# Side-chain variants of a minibinder against prefoldin subunit 4

This site on prefoldin subunit 4 from leotiomyceta poses a problem of mixed chemistry: its helices carry leucines and alanines among many acidic residues, so covering nonpolar surface risks stripping water from carboxylates. The binder is a helical miniprotein of 92 residues. All structures and binding outcomes here are computed predictions, and none has been measured.

Target sequence: MLSRRVLSKEEESGSTDAEVTKEDQDQINTFSRLHNRSKVLEEELSTKHKDKEDLDELSTELELADEDELVPYRIGDSFMNLPLSEAQELLANATTDIENEVSTLEEELSTIKDEIGKLKAHLYARFGRGINLEA

Starting binder: SKEAEEMIEVLEEQLEILEEMLEENEEKKKKGEADEEDEEETKIIKRLIKIAKIMLRLIKKRPKLFKRYKILFKFAFKKFMRQVRALKARRQ

The predicted pose of the binder on its target:
């Protein structure tokens, strides 16, 4: 037969302060840090996707303008320092740089989400309904 | 940077002019006075407005990107201005 004292305490808290270890506190702090980092990464990814879309759009619009077969020679060297092929290469390089940055951030975000998932599972197992980890 | 500020000023000026041209062409279409050349011009105006807005966003809100790829922005700006000048010359 379970003691009313024991059942009431376990049911009330899901855990007690006497059972909160240094490791539990460290895991909660790590979750908070990773959660904040994930939000920052998501904002950075959103910005880089917009930048890529804008650069892709700019590249497409510049190329279409040149297909009108009004091919001016480079008008001196002061206003058209680059031929179209070099401009296209620069745009491709910029797009590649952004894609590499996105890939790196996506890998970091994926790792962080996995760690958050593991921390959630452990903390919910420890504290049950006494902790809210849902952003 | 002073170069970014100069591009922004010119782009904003041209964007205002382009938007006025677009309004004029849309009024002609509403009156049934727009011909096929007016419709092609409207497509060009809309593309130039889009390009100007993209460059403005990137220069204003992404200064590190502008600095890193400044040569690209100079090329795009030069090409944009040439197309705007051709458009203005056609309209007299």
């Amino acid at each position: 037969m379970l003691s009313r004292r024991v059942l009431s305490k376990e049911e009330e808290s899901g855990s007690t302060d006497a059972e909160v270890t240094k490791e539990d506190q460290d895991q909660i702090n790590t979750f908070s840090r990773l959660h904040n980092r994930s939000k920052v990464l998501e904002e950075e990814l959103s910005t880089k996707h917009k930048d890529k879309e804008d650069l892709d759009e700019l590249s497409t619009e510049l190329e279409l303008a040149d297909e009108d077969e009004l091919v001016p020679y480079r008008i001196g060297d002061s206003f058209m320092n680059l031929p179209l092929s070099e401009a296209q290469e620069l745009l491709a390089n910029a797009t590649t740089d952004i894609e590499n940055e996105v890939s790196t951030l996506e890998e970091e975000l994926s790792t962080i989400k996995d760690e958050i998932g593991k921390l959630k599972a452990h903390l919910y197992a420890r504290f049950g309904r006494g902790i809210n980890l849902e952003a | 940077s002073k170069e970014a500020e100069e591009m922004i000023e010119v782009l904003e000026e041209q964007l205002e002019i382009l938007e006025e041209m677009l309004e004029e062409n849309e009024e002609k279409k509403k009156k049934g006075e727009a011909d096929e050349e007016d419709e092609e011009e409207t497509k060009i105006i809309k593309r130039l407005i889009k390009i100007a807005k993209i460059m403005l966003r990137l220069i204003k809100k992404r200064p590190k990107l502008f600095k890193r790829y400044k040569i690209l922005f100079k090329f795009a700006f030069k090409k944009f201005m040439r197309q705007v000048r051709a458009l203005k010359a056609r309209r007299q």

Each variant is compared with the parent, the best design up to that point. Mutations are always in the binder, and target residues are labelled as such.

1. R to E at position 47 changes a helix 2 arginine that forms a salt bridge with target E61. The mutation is predicted to impair binding severely. No reliable complex emerges, probably because an attractive pair becomes two repelling carboxylates.

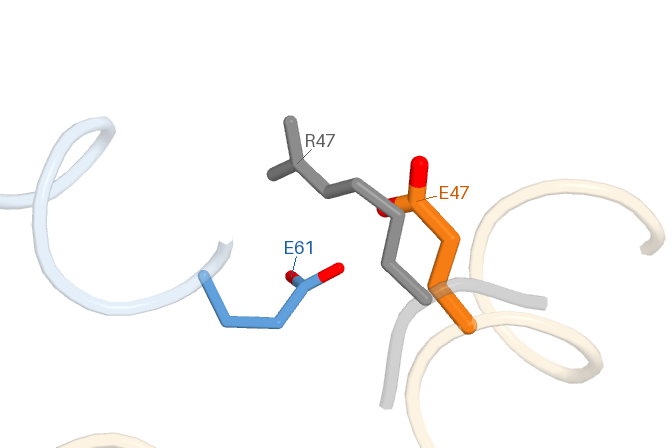
R to E at position 47 beside target E61, with the old side chain gray, the new one orange and target residues blue. These views use one predicted model apiece and draw its polar contacts as dashes; the text counts only contacts that most of the models share.

2. I to H at position 51 is combined with I to K at position 54. In the parent, I51 rests on target L58 and E61, and I54 on target D54 and E57. Predicted binding is far weaker, and the binder has no clear placement. These positions may need nonpolar packing despite the nearby acids, although the two effects cannot be separated.

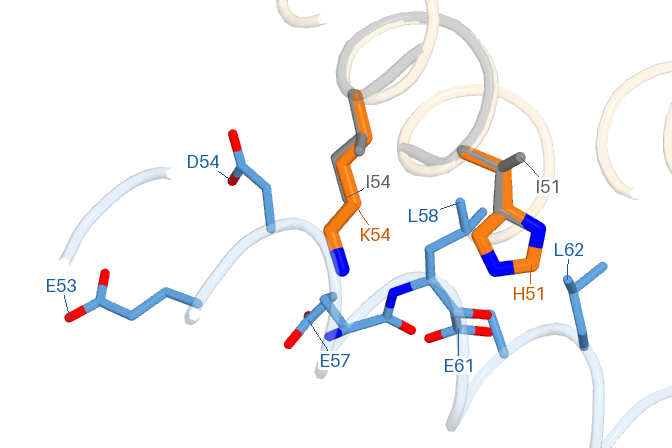
I to H at position 51 and I to K at position 54, overlaid on the parent pose near target D54, E57, L58 and E61.

3. L to K at position 58 replaces a helix 2 leucine lying against target D54. This is expected to impair binding. The model gives no dependable pose, suggesting that a possible salt bridge does not repay the loss of leucine packing.

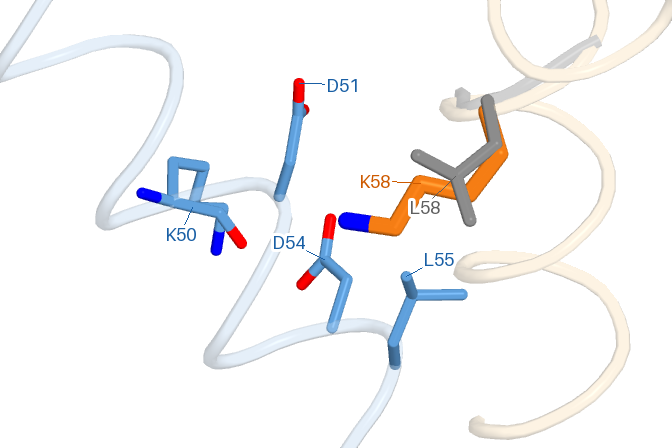
L to K at position 58, overlaid on the parent pose near target D51, D54 and L55.

4. L to A at position 65 shortens a helix 3 side chain that touches target D51. Modelled binding is impaired, and the new contacts are uncertain. Alanine is probably too small to cover the same surface.

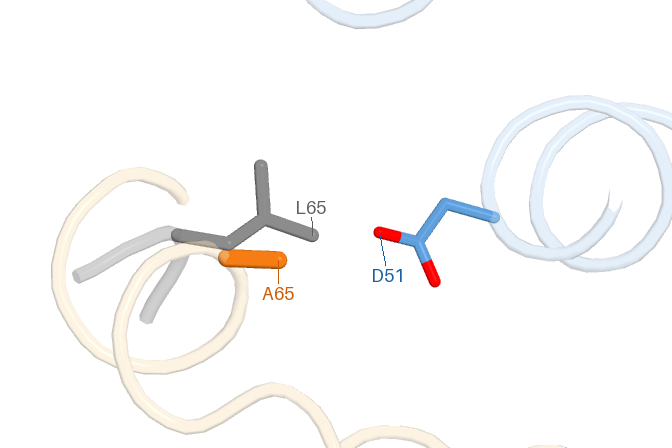
L to A at position 65 beside target D51.

5. This variant pairs R to H at position 62 with I to V at position 71. R62, in a loop, touches target T47 and forms a salt bridge with target D51, while I71 in helix 4 meets target L82. Together the mutations are predicted to impair binding. No pose is established, and either the lost charge or the smaller nonpolar side chain could be responsible.

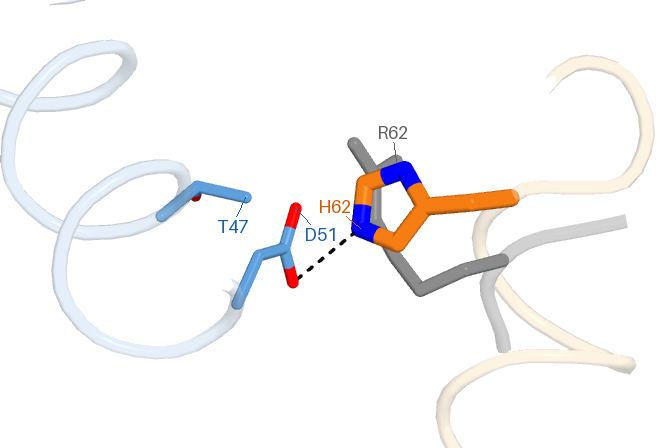
R to H at position 62 with target T47 and D51.

6. R to K at position 62 keeps the positive charge that pairs with target D51 and lies near target K48. The prediction is for impaired binding, with no trustworthy arrangement of the chains. Charge alone seems insufficient, perhaps because lysine lacks the reach and the multiple hydrogen-bond donors of arginine's flat guanidinium group.

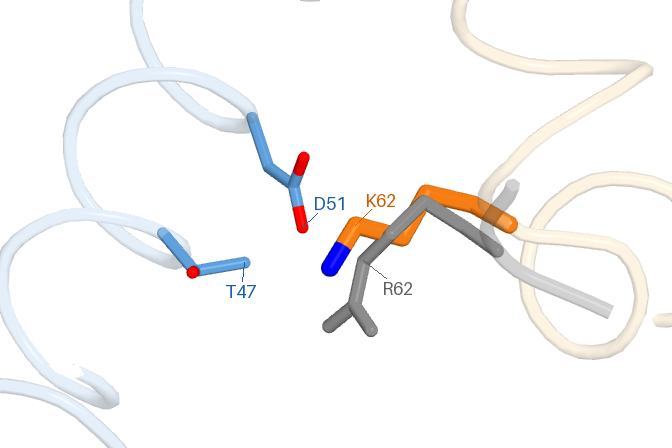
R to K at position 62 with target T47 and D51.

7. L to K at position 65 accompanies Y to F at position 69. L65 contacts target D51, and the loop residue Y69 lies on target A94 and hydrogen-bonds to target D97. The pair is predicted to impair binding greatly, leaving the interface undefined. Phenylalanine lacks the bonding hydroxyl and lysine may pack less well than leucine, but neither effect is isolated.

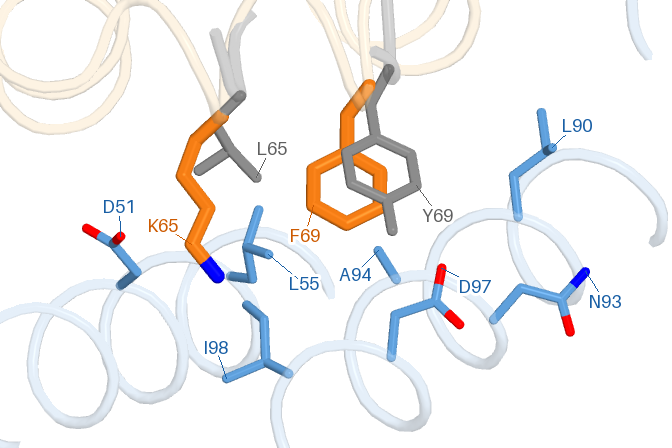
L to K at position 65 and Y to F at position 69, overlaid on the parent pose near target D51, A94 and D97.

8. R to L at position 62 substitutes a nonpolar side chain for the arginine that meets target T47 and D51. Binding is predicted to suffer, and no credible pose results. All three replacements at this position are consistent with a specific preference for arginine opposite target D51.

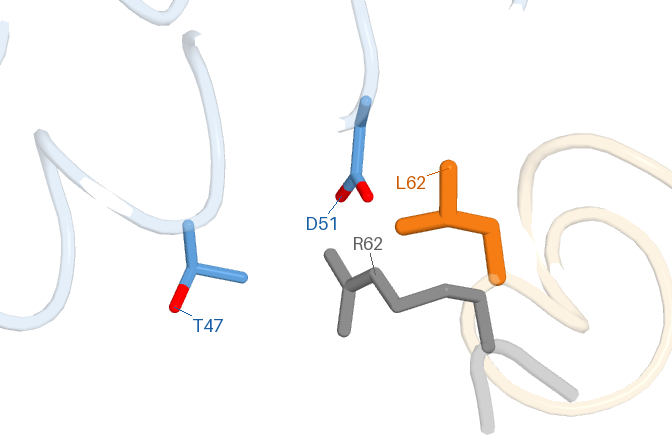
R to L at position 62 with target T47 and D51.

9. R to E at position 82 reverses the charge of a helix 4 residue with no persistent target contact. The mutation is predicted to improve binding, and this variant becomes the parent. E82 also lacks a stable partner. Elsewhere, binder I51 gains target L62 and binder L58 gains target D51 and L55, while R62 loses its packing against target T47 and F75 loses target L62. No direct contact at position 82 explains the gain.

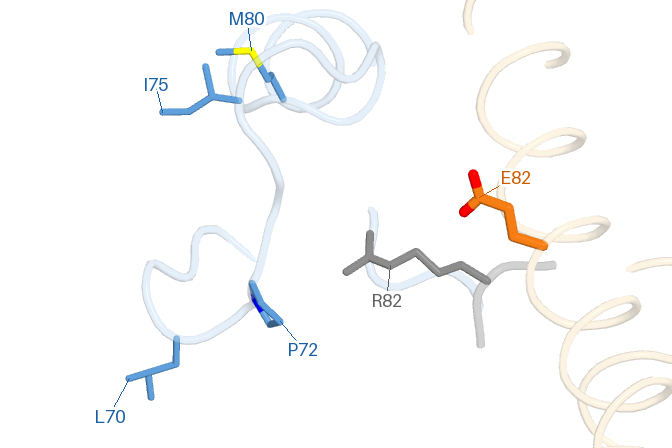
R to E at position 82 with target L70, P72, I75 and M80.

10. I to K at position 51 is made with F to K at position 75. I51 touches target E61 and L62, and F75 in helix 4 sits among target L64, L84 and A87. Computed binding deteriorates sharply, and the binder cannot be placed reliably. Burying charges against nonpolar surface is a likely cost, though each mutation's share is unknown.

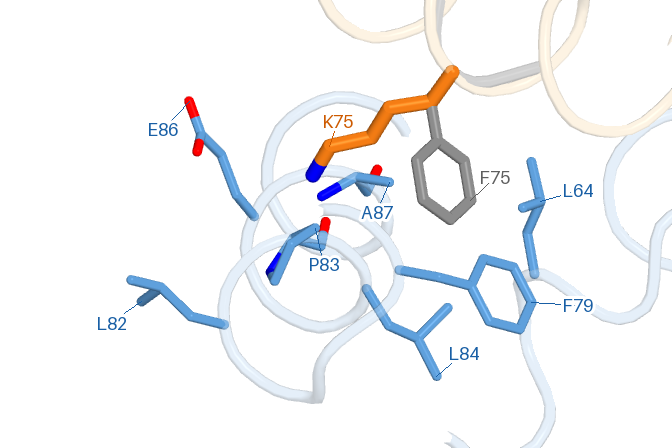
F to K at position 75, overlaid on the parent pose near target L64, L84 and A87.

11. K to Y at position 50 replaces a helix 2 lysine that forms salt bridges with target E57 and E61. A large impairment of binding is predicted. The complex is unresolved, plausibly because a neutral, bulky ring cannot compensate these neighbouring acids.

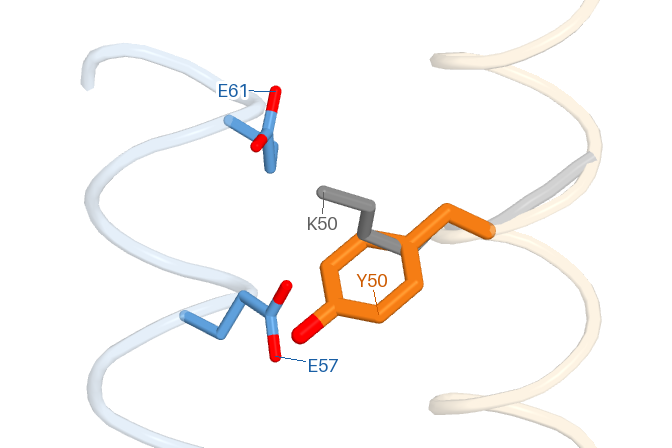
K to Y at position 50, overlaid on the parent pose near target E57 and E61.

12. I to Q at position 54 comes with L to F at position 58. Binder I54 lies against target D54, E57 and L58, and binder L58 against target D51, D54 and L55. The combination is expected to impair binding strongly and yields no dependable structure. Added polarity, added bulk or both may disturb the fit between the helices.

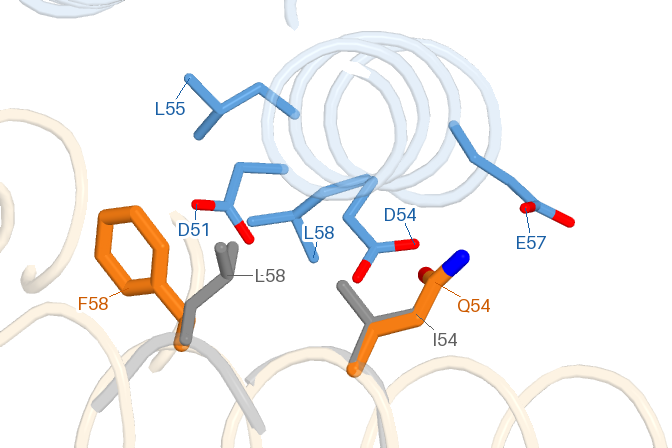
I to Q at position 54 and L to F at position 58, overlaid on the parent pose near target D54, L55, E57 and L58.

13. R to P at position 57 alters a helix 2 arginine paired with target D51 and D54. Predicted binding falls steeply, with no clear docking geometry. Proline removes the charge and cannot donate a backbone hydrogen bond, so it may distort the helix as well as forfeit the salt bridges.

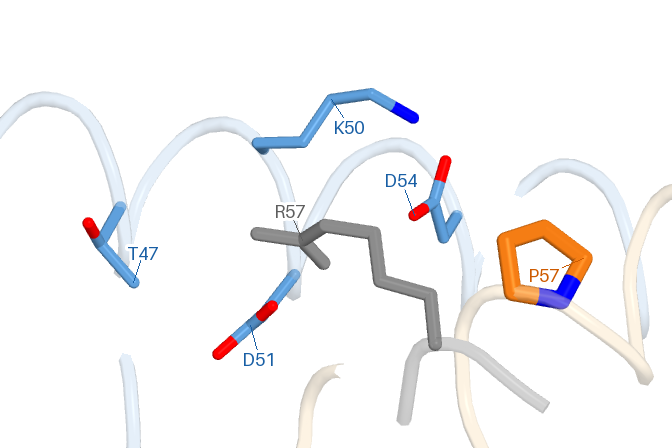
R to P at position 57 with target T47, K50, D51 and D54.

14. Y to L at position 69 is joined by L to E at position 72. Y69 hydrogen-bonds to target D97 and the backbone of target N93 and A94, while L72 in helix 4 nestles against target A87, L90 and L91. These mutations are predicted to impair binding severely. New contacts cannot be assigned, but lost hydrogen bonds and a carboxylate in a nonpolar patch are both plausible causes.

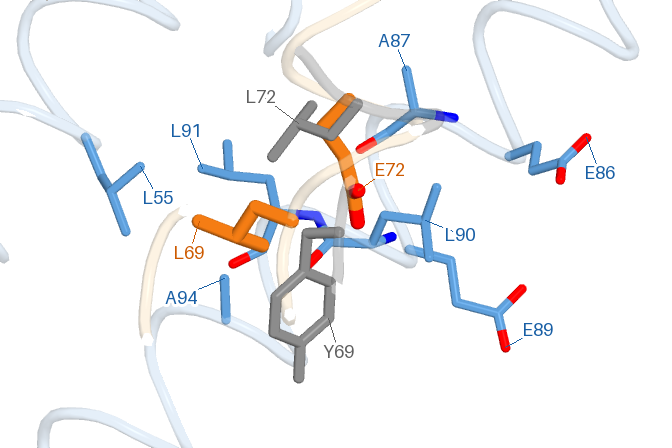
Y to L at position 69 and L to E at position 72, overlaid on the parent pose near target A87, L90, L91 and A94.

15. I to Y at position 54 enlarges the side chain that meets target D54, E57 and L58. Modelled binding is much poorer, and no convincing complex forms. The aromatic ring may be too large for the space between the helices.

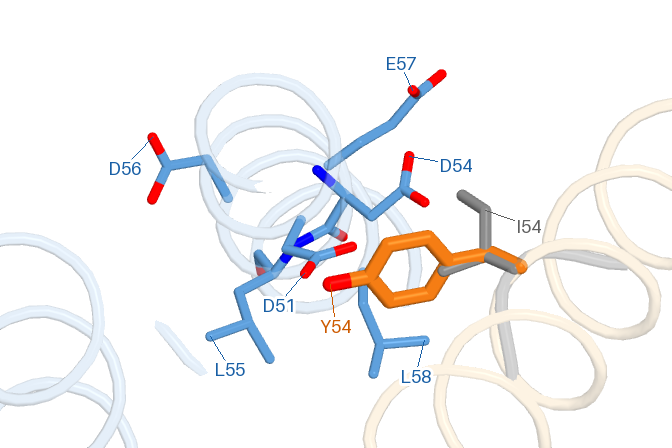
I to Y at position 54, overlaid on the parent pose near target D54, E57 and L58.

16. I to V at position 54 removes one carbon from the same contact with target D54, E57 and L58. The mutation is predicted to impair binding greatly, and the pose is uncertain. Since smaller, larger and polar replacements all occur in poorer variants, the site probably favors the particular shape of isoleucine.

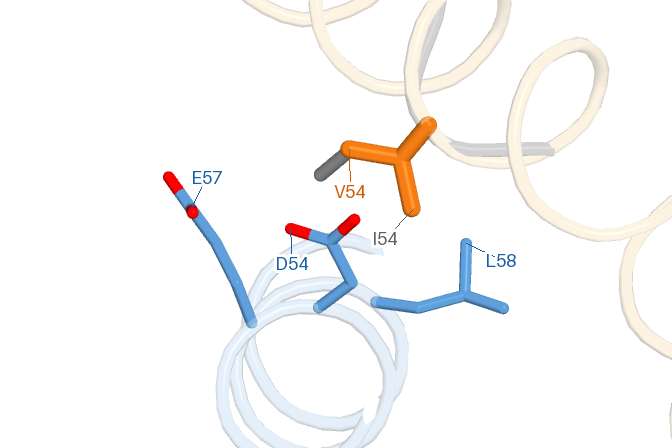
I to V at position 54, overlaid on the parent pose near target D54, E57 and L58.

17. K to E at position 78 and Q to K at position 83 both lie in helix 4. K78 has no lasting target contact, and Q83 only grazes target L62. The pair is predicted to improve binding and is carried forward. E78 now touches target Y73, while K83 rests on target L62 and forms a salt bridge with target E63. Either new interaction could contribute, so neither mutation takes sole credit.

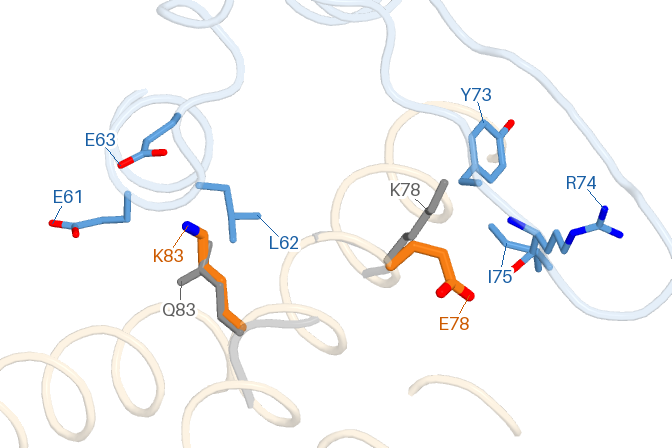
K to E at position 78 and Q to K at position 83 near target L62, E63 and Y73, with the parent overlaid on the variant pose.

18. K to V at position 79 replaces a helix 4 lysine that leans on target L64. Predicted binding improves, and the mutation is kept. V79 meets target L62, P83 and L84, a nonpolar patch that probably suits valine better than a charged side chain. The binder also shifts: I44 reaches target D68 and R47 reaches target L64 and A65, while R57 leaves target K50, R62 moves away from target K48, and Y69 loses its bond to the backbone of target N93.

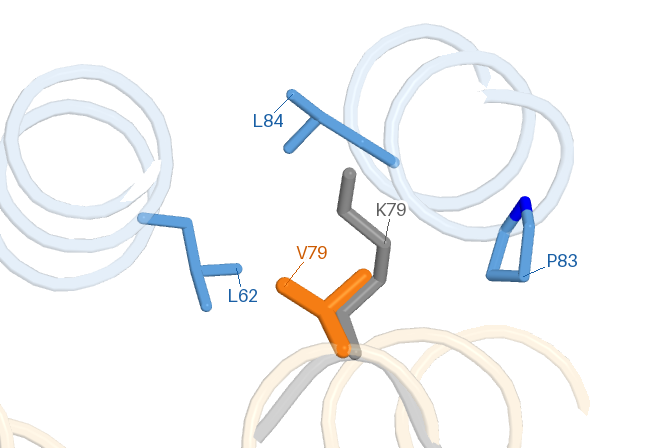
K to V at position 79 near target L62, P83 and L84, with the parent overlaid on the variant pose.

The best design is variant 18, which is predicted to bind far better than the start and has a confidently modelled interface. It carries K to E at position 78, K to V at position 79, R to E at position 82 and Q to K at position 83.

Final binder: SKEAEEMIEVLEEQLEILEEMLEENEEKKKKGEADEEDEEETKIIKRLIKIAKIMLRLIKKRPKLFKRYKILFKFAFEVFMEKVRALKARRQ

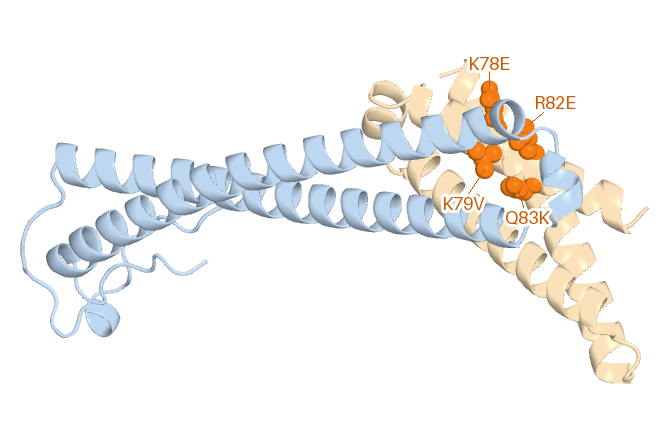
The final complex, with the target pale blue, the binder pale orange and side chains that differ from the start as orange spheres.

The predictions favor a binder that surrounds closely fitted nonpolar residues with basic ones facing the target's acids. In the final model, binder R47 pairs with target E61 and D68, K50 with target E57 and E61, R57 with target D54, and R62 with target D51, where arginine is preferred even to lysine. Binder K83 now pairs with target D66 and E69, and R68, which no variant tests, with target D97 and E101.

For packing, the predictions favor isoleucine at binder position 54, leucine at 58 and 65, and valine at 79. Binder I51, L72 and F75 add nonpolar contacts and Y69 hydrogen-bonds to target D97, although these four are tested only in paired mutations. Glutamate is accommodated at positions 78 and 82, outside the main contact face. The changes to avoid are an acid facing the target's acids, charge in place of packed nonpolar residues, a different size at position 54, and proline within helix 2.